Biochemist: The target is a bacterial HTH arsR-type domain-containing protein, with this sequence: MIVLSNDCFIKGVATIKNKEMLHDHGQDLSYVLKCMPDVQFFLDGAAVFQQLCDGSRLRILWLLCHCEECGHNISAALGMSPASVSHHLKTLKLHELIKSRRVGKEVYYSLADSEKARLVHQMVDDFFKMSCPLKGL

The starting minibinder is: SVSFAEAFAMSFQVMYLAREPAKRSGVDDPDIIDRLLNDLRRDLRDAFHDALDNGGRFDDDFLRKMADAMRKFMRDLHDRANQ

The two are predicted to dock like this:
């Protein structure tokens, strides 16, 4: 369900290509196909999409756009169980959306330096209408 | 309709994927590419904000605006590639 929009986009293009031998309908299909990414790029994008579709993970990402924090403080700030936070941080890190560093016995998390993490930050800043996310907590 | 997180994820997916069409477009000027990508992002942001201002409902109107933004982006790429 969550990937239906991405699947519909892929299926739509594939259906036209397979079904019609690229008939000329006065549409710019050939240019669209020229610009179409490789399938692996769609699959990588779908994996990131799945990370962002979860409200709890999105709250964690929003927090980490603006600060570096340990899991305990993330749990306390967002009212989430330590187990839930640990799970979300693991999967966000596996998909290169966040990074960690160890300071003594604590592990601190922040946004990764990846292109996809930078895009997340830019879009959070543009799309979310809220003031600084931590000042009212 | 879709949730807030789903709407954000869909908007991210459009932007994430759009960089590859831009690279393959035949448009070589990186400043033009950046401008067209920024136009797409603004169109998606505006659709997102309109939905937020309408009670936070990400319904068919939001989805239509997203599709329109993607269509416009591809058209603008094509127009620039032919200049």
């Amino acid at each position: 369900m969550i990937v239906l929009s991405n699947d519909c986009f892929i299926k739509g293009v594939a259906t036209i290509k397979n079904k019609e031998m690229l008939h000329d309908h006065g549409q710019d299909l050939s240019y669209v196909l020229k610009c179409m990414p490789d399938v692996q790029f769609f699959l990588d994008g779908a994996a990131v999409f799945q990370q962002l579709c979860d409200g709890s993970r999105l709250r964690i990402l929003w927090l980490l756009c603006h600060c570096e924090e340990c899991g305990h403080n993330i749990s306390a700030a967002l009212g989430m169980s330590p187990a839930s936070v640990s799970h979300h941080l693991k999967t966000l890190k596996l998909h290169e959306l966040i990074k960690s560093r160890r300071v003594g016995k604590e592990v601190y998390y922040s946004l990764a330096d990846s292109e996809k993490a930078r895009l997340v930050h830019q879009m959070v800043d543009d799309f979310f209408k809220m003031s600084c996310p931590l000042k009212g907590l | 309709s879709v949730s807030f997180a789903e709407a954000f994820a869909m908007s991210f997916q459009v932007m994430y994927l759009a960089r590859e069409p831009a690279k393959r477009s035949g448009v070589d000027d990186p400043d033009i590419i950046d401008r067209l990508l920024n136009d797409l992002r603004r169109d998606l942001r505006d659709a997102f904000h309109d939905a937020l201002d309408n009670g936070g409902r990400f319904d068919d109107d939001f989805l239509r605006k997203m599709a329109d933004a993607m269509r416009k982006f591809m058209r603008d790429l094509h127009d620039r590639a032919n200049q």

Structural biologist: Every structure and binding outcome here is a computed prediction, not a measurement.

Biochemist: What happens in the first round, with M15→L + R41→S + R45→Y?

Structural biologist: The modelled interface deteriorates sharply. In helix 2, binder R41 forms a salt bridge with target D126, which the short, neutral serine cannot replace. Binder L15 and Y45 keep their predecessors' partners, but binder H49 loses a hydrogen bond to the backbone of target D126. Losing these polar links may be the cost, though no edit is tested alone.

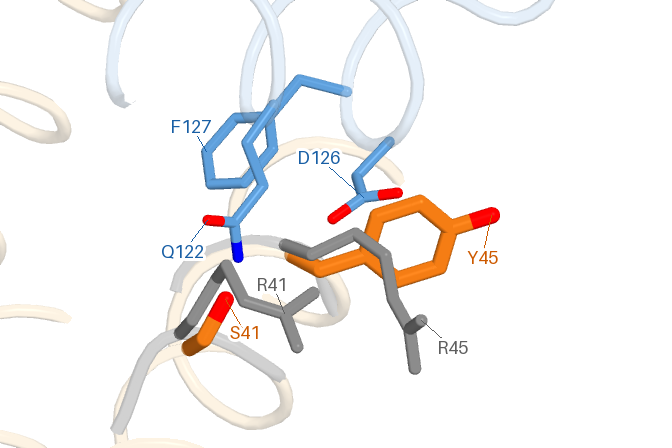
Binder R45→Y and R41→S near target Q122, D126 and F127, with old side chains gray, new ones orange and target residues blue. In every panel, a dashed line is a polar contact in that particular model; a bond that most other predictions lack is treated as absent in the text.

Biochemist: What about S11→L + F12→Y + R24→L, all in helix 1?

Structural biologist: They are predicted to weaken binding greatly, and the binder cannot be placed reliably. In the parent, binder F12 sits among target V48, L52, L119, V120 and M123, while binder S11 meets target F127 and binder R24 meets target C35 and M36. A hydroxyl among those greasy neighbours of position 12 could be costly, but either leucine might also contribute.

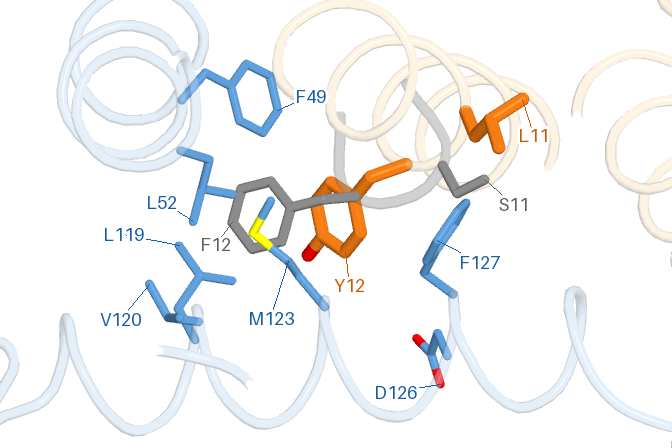
Binder F12→Y and S11→L near target L52, L119, M123 and F127.

Biochemist: And F8→Y on its own?

Structural biologist: That is predicted to impair binding. Binder F8, in helix 1, nestles among target L58, M123, V124, F127 and F128. Tyrosine reaches target L52 and hydrogen-bonds to the backbone of target V120, but loses target F127. The new bond apparently fails to repay the burial of a polar group.

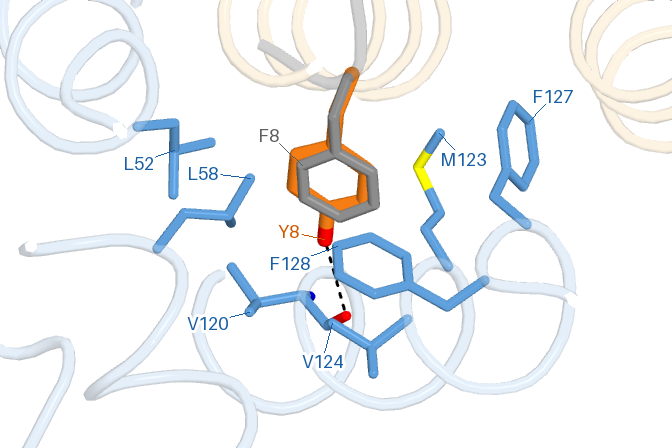
Binder F8→Y among target L58, V120, M123, F127 and F128.

Biochemist: How does A5→F + F12→L + F48→P fare?

Structural biologist: The modelled interface deteriorates severely, leaving no trustworthy arrangement to inspect. The parent's small A5 lies against target C53, and its F48 against target F127. A large ring could crowd the first site, and proline could distort helix 2 at the second, so this says little about leucine at 12.

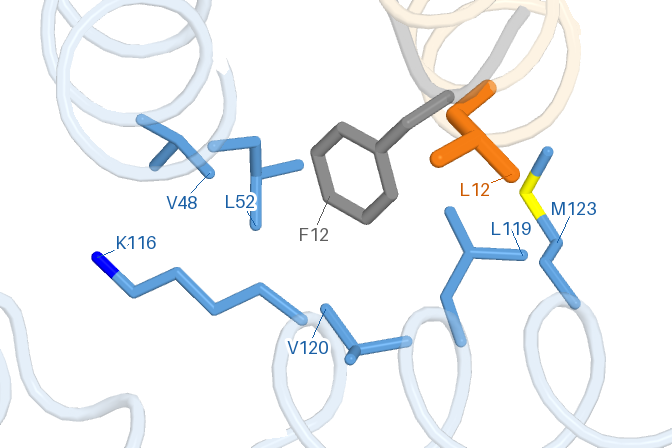
Binder F12→L, overlaid on the parent's pose, near target V48, L52, L119 and M123.

Biochemist: What does P21→L do?

Structural biologist: Predicted binding is essentially unchanged, so the parent stays. Binder P21, in helix 1, touches target C35 and P37, whereas leucine finds no consistent partner. Elsewhere, binder R19 gains target L119 and binder K23 forms a salt bridge with target E115, perhaps offsetting the loss.

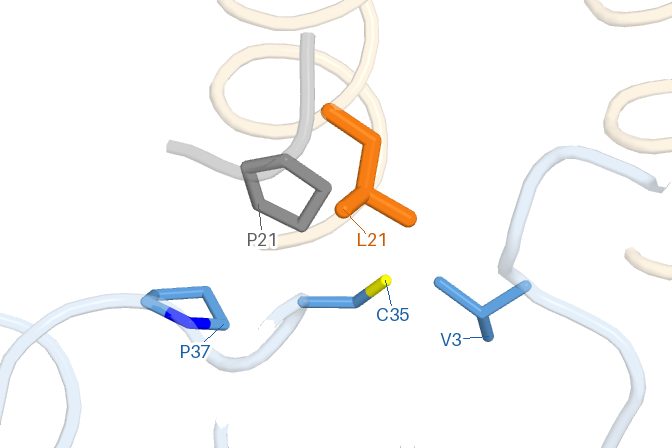
Binder P21→L near target C35 and P37.

Biochemist: And the combination F12→W + E20→N + R45→A?

Structural biologist: Predicted binding weakens drastically, and the position of the binder becomes uncertain. Tryptophan may be too large for the hydrophobic site around binder 12. However, the edits also shorten binder E20, which lies against target P37 and F41, and binder R45, which lies along target D126 and F127. The causes cannot be separated.

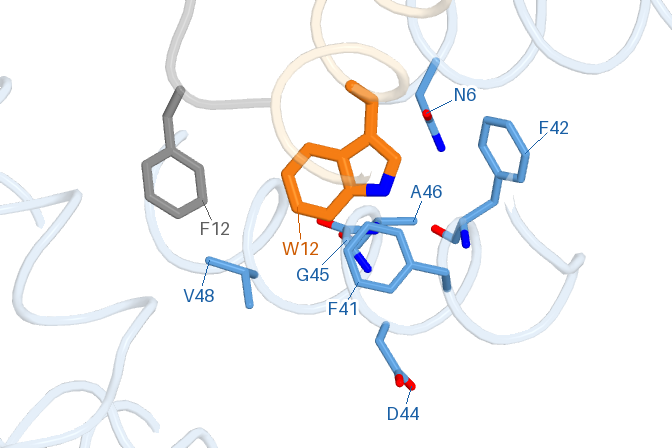
Binder F12→W, overlaid on the parent's pose, with target F41, F42, G45 and V48.

Biochemist: What comes of P21→Y?

Structural biologist: The modelled interface improves, and this design becomes the parent. Tyrosine keeps proline's partners, target C35 and P37, and adds target V32 and M36. Nearby, binder L17 trades target F41 for P37. Since leucine brings no gain here, simply removing proline seems insufficient; the broad ring probably covers this nonpolar patch better.

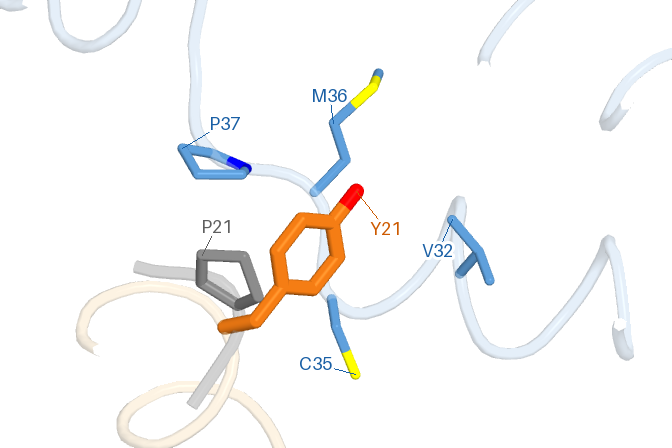
Binder P21→Y with target V32, C35, M36 and P37.

Biochemist: From that parent, what about F4→M + F12→V + L77→I?

Structural biologist: Together they are predicted to strengthen binding, and all three carry forward. Binder M4 still meets target L58 and F128. Binder V12 keeps target L52, L119 and M123, gives up V48, K116 and V120, and gains F49. In helix 3, binder I77 rests against target Y31, which leucine only grazes in the parent.

Binder Y16 also gains target F49 and a hydrogen bond to target K116, while binder A9 and M10 lose F49. A compact valine may let helix 1 settle differently, but the credit belongs to the set.

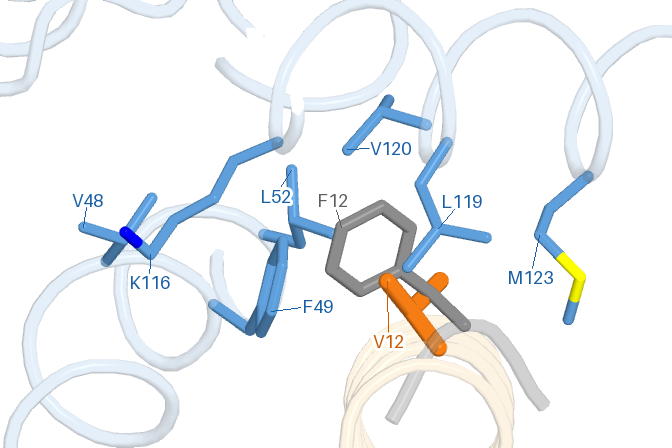
Binder F12→V among target F49, L52, L119 and M123.

Biochemist: How about F8→M + V12→W + A81→F?

Structural biologist: This is predicted to impair binding heavily, with no dependable bound structure. It removes binder F8's ring from its hydrophobic pocket, greatly enlarges binder 12, and adds bulk where binder A81 meets target Y31. Both designs with tryptophan at 12 fare badly, which suggests crowding, although both carry other edits.

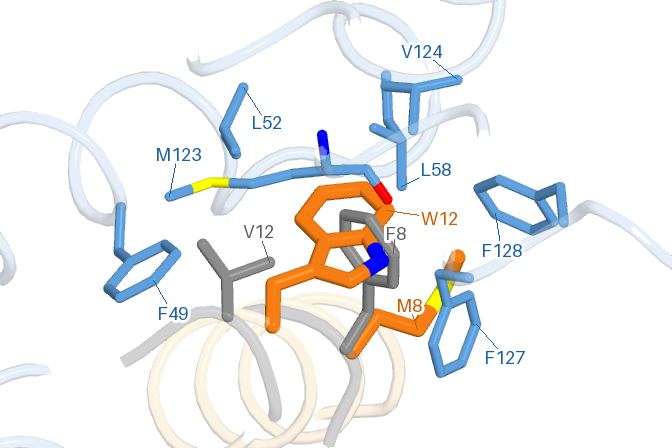
Binder V12→W and F8→M near target F49, L52, M123 and F127.

Biochemist: What is the effect of R71→N?

Structural biologist: The modelled interface holds about level, and the edit is not kept. Binder R71, in helix 3, touches target E20, while asparagine touches target C8 instead. Despite the opposite charges, the arginine's contact seems to contribute little.

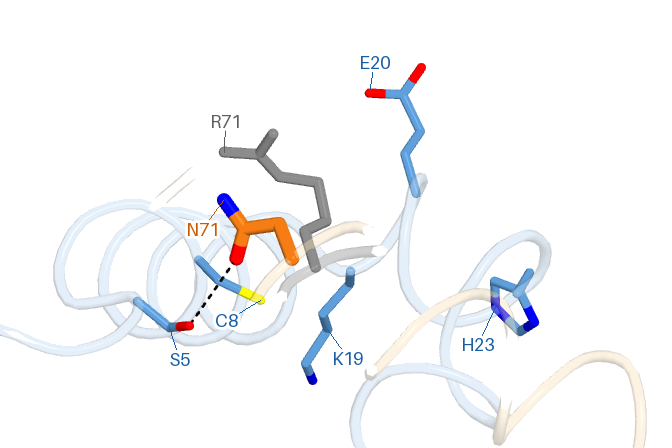
Binder R71→N near target C8, K19 and E20.

Biochemist: And S11→W?

Structural biologist: It is predicted to weaken binding substantially. Serine touches only target F127, whereas tryptophan spreads over target M123, D126, F127 and M130. But binder M4 and F8 both lose target F128, and binder Y16 loses its hydrogen bond to target K116. The ring may wedge helix 1 out of its seat, gaining local contact at the expense of the core.

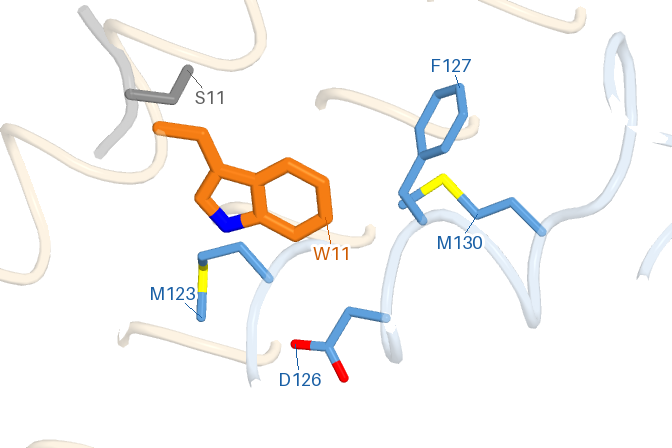
Binder S11→W with target M123, D126, F127 and M130.

Biochemist: What happens with A9→R?

Structural biologist: The modelled interface deteriorates. Binder A9 fits against target F9 and L52; arginine keeps L52 and extends to target F49, Q50 and C53. Meanwhile, binder Y16 loses its hydrogen bond to target K116, and binder L17 loses target F41. A long, charged side chain probably suits this largely nonpolar spot poorly and disturbs the helix.

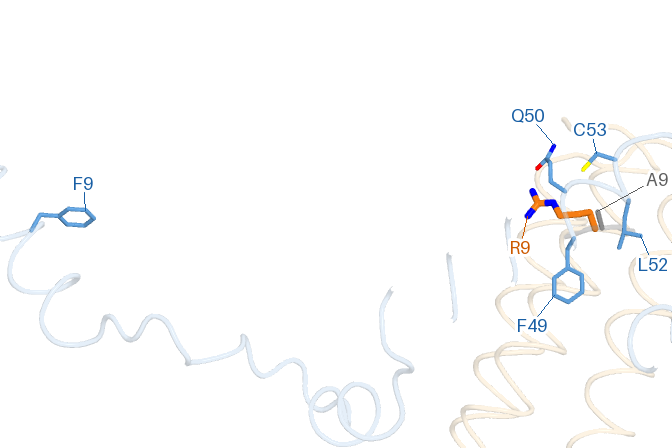
Binder A9→R near target F9, F49, Q50, L52 and C53.

Biochemist: What about F48→H, in helix 2?

Structural biologist: Predicted binding hardly moves, so the parent keeps phenylalanine. Its ring touches target F127 and F128, while histidine retains only F127. A smaller, more polar ring seems adequate here.

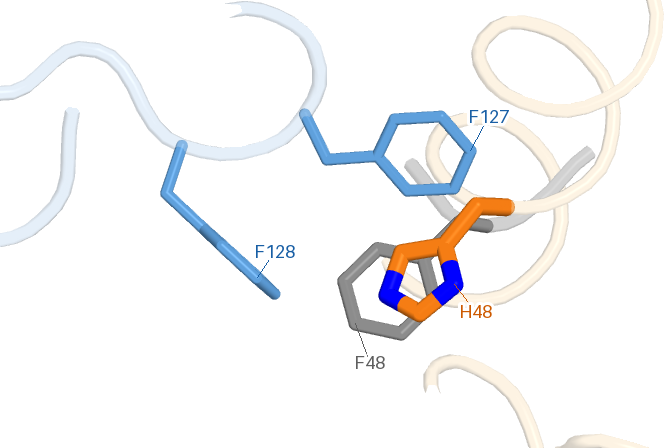
Binder F48→H beside target F127 and F128.

Biochemist: How does R71→Q compare with the parent?

Structural biologist: There is no appreciable change in predicted binding, and arginine stays. Glutamine touches target E20 just as arginine does. Taken with the asparagine result, this suggests that binder 71 needs no positive charge.

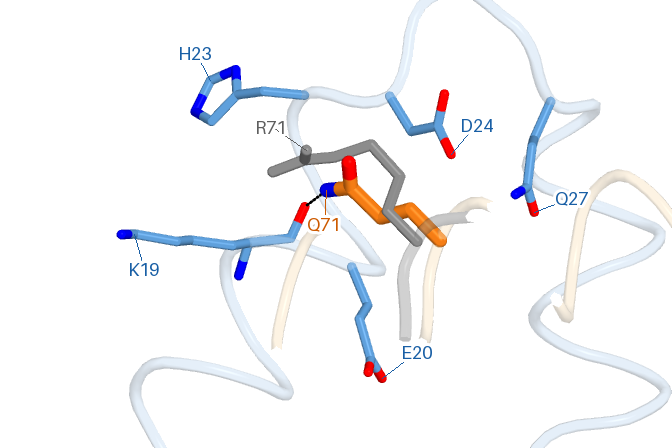
Binder R71→Q near target K19, E20 and H23.

Biochemist: And A5→T?

Structural biologist: The modelled interface neither improves nor deteriorates noticeably, so alanine remains. Threonine preserves the contact with target C53, hydrogen-bonds to its backbone and reaches target L58, but binder A9 loses target L52. These changes may roughly cancel.

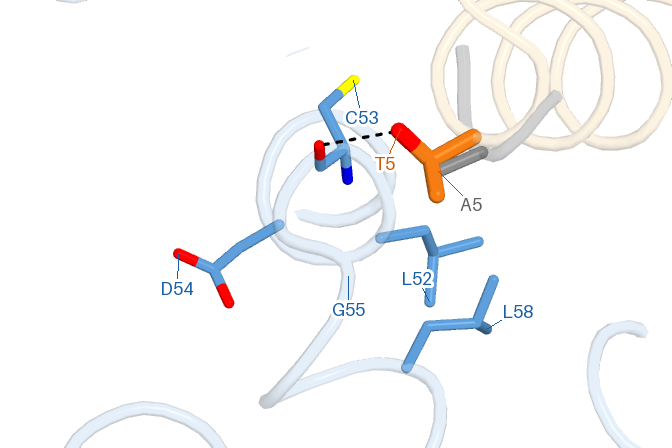
Binder A5→T near target L52, C53 and L58.

Biochemist: What does M74→I do?

Structural biologist: It leaves predicted binding about the same and is not adopted. In helix 3, binder M74 touches target V32, whereas isoleucine meets target Q27. That exchange of partners apparently matters little.

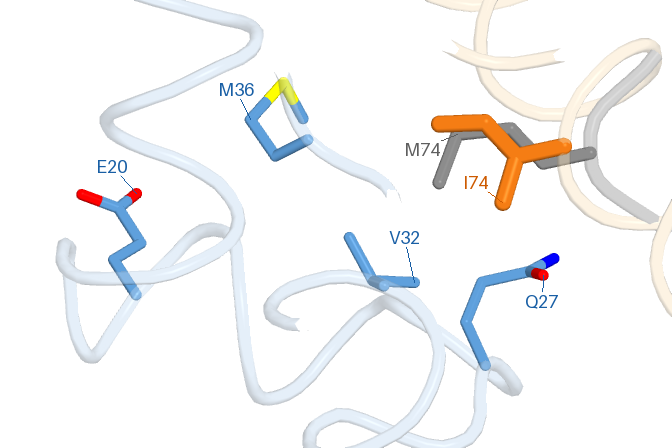
Binder M74→I near target Q27, V32 and M36.

Biochemist: Which design is best overall?

Structural biologist: The one carrying F4→M + F12→V + P21→Y + L77→I. Its interface is confidently modelled, and it is predicted to bind much more strongly than the starting design.

Its sequence is: SVSMAEAFAMSVQVMYLAREYAKRSGVDDPDIIDRLLNDLRRDLRDAFHDALDNGGRFDDDFLRKMADAMRKFMRDIHDRANQ

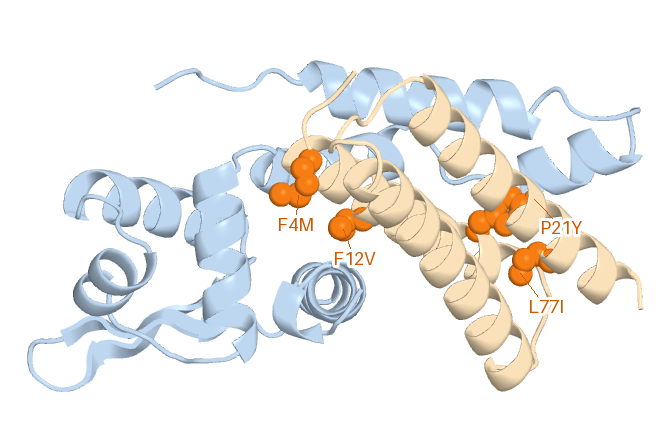
The whole final complex, with the target pale blue, the binder pale orange and side chains that differ from the start as orange spheres.

Biochemist: So what does this target want from a binder?

Structural biologist: The predictions favor a closely fitting, mostly nonpolar face on helix 1. Binder 8 suits phenylalanine, among target L52, L58, M123, V124, F127 and F128. Binder 9 and 11 do better with alanine and serine than with arginine and tryptophan, respectively. Valine at 12 and methionine at 4 fit this face, though they are supported only jointly with isoleucine at 77.

Further along, the models favor tyrosine at binder 21, over target V32, C35 and M36, the one gain traced to a single edit. They also suggest preserving binder Y16's hydrogen bond to target K116 and the salt bridges from binder R41 and R45 to target D126, though none is tested in isolation. Helix 3 covers target Y31 with binder I77, H78 and A81, while binder 5, 48, 71 and 74 tolerate the modest single edits tried.

The predictions argue against a buried hydroxyl at binder 8, bulk at 9 or 11 and, less certainly, tryptophan at 12 or proline within helix 2. Extra contacts at one position are not expected to help if they loosen the fit along the rest of helix 1.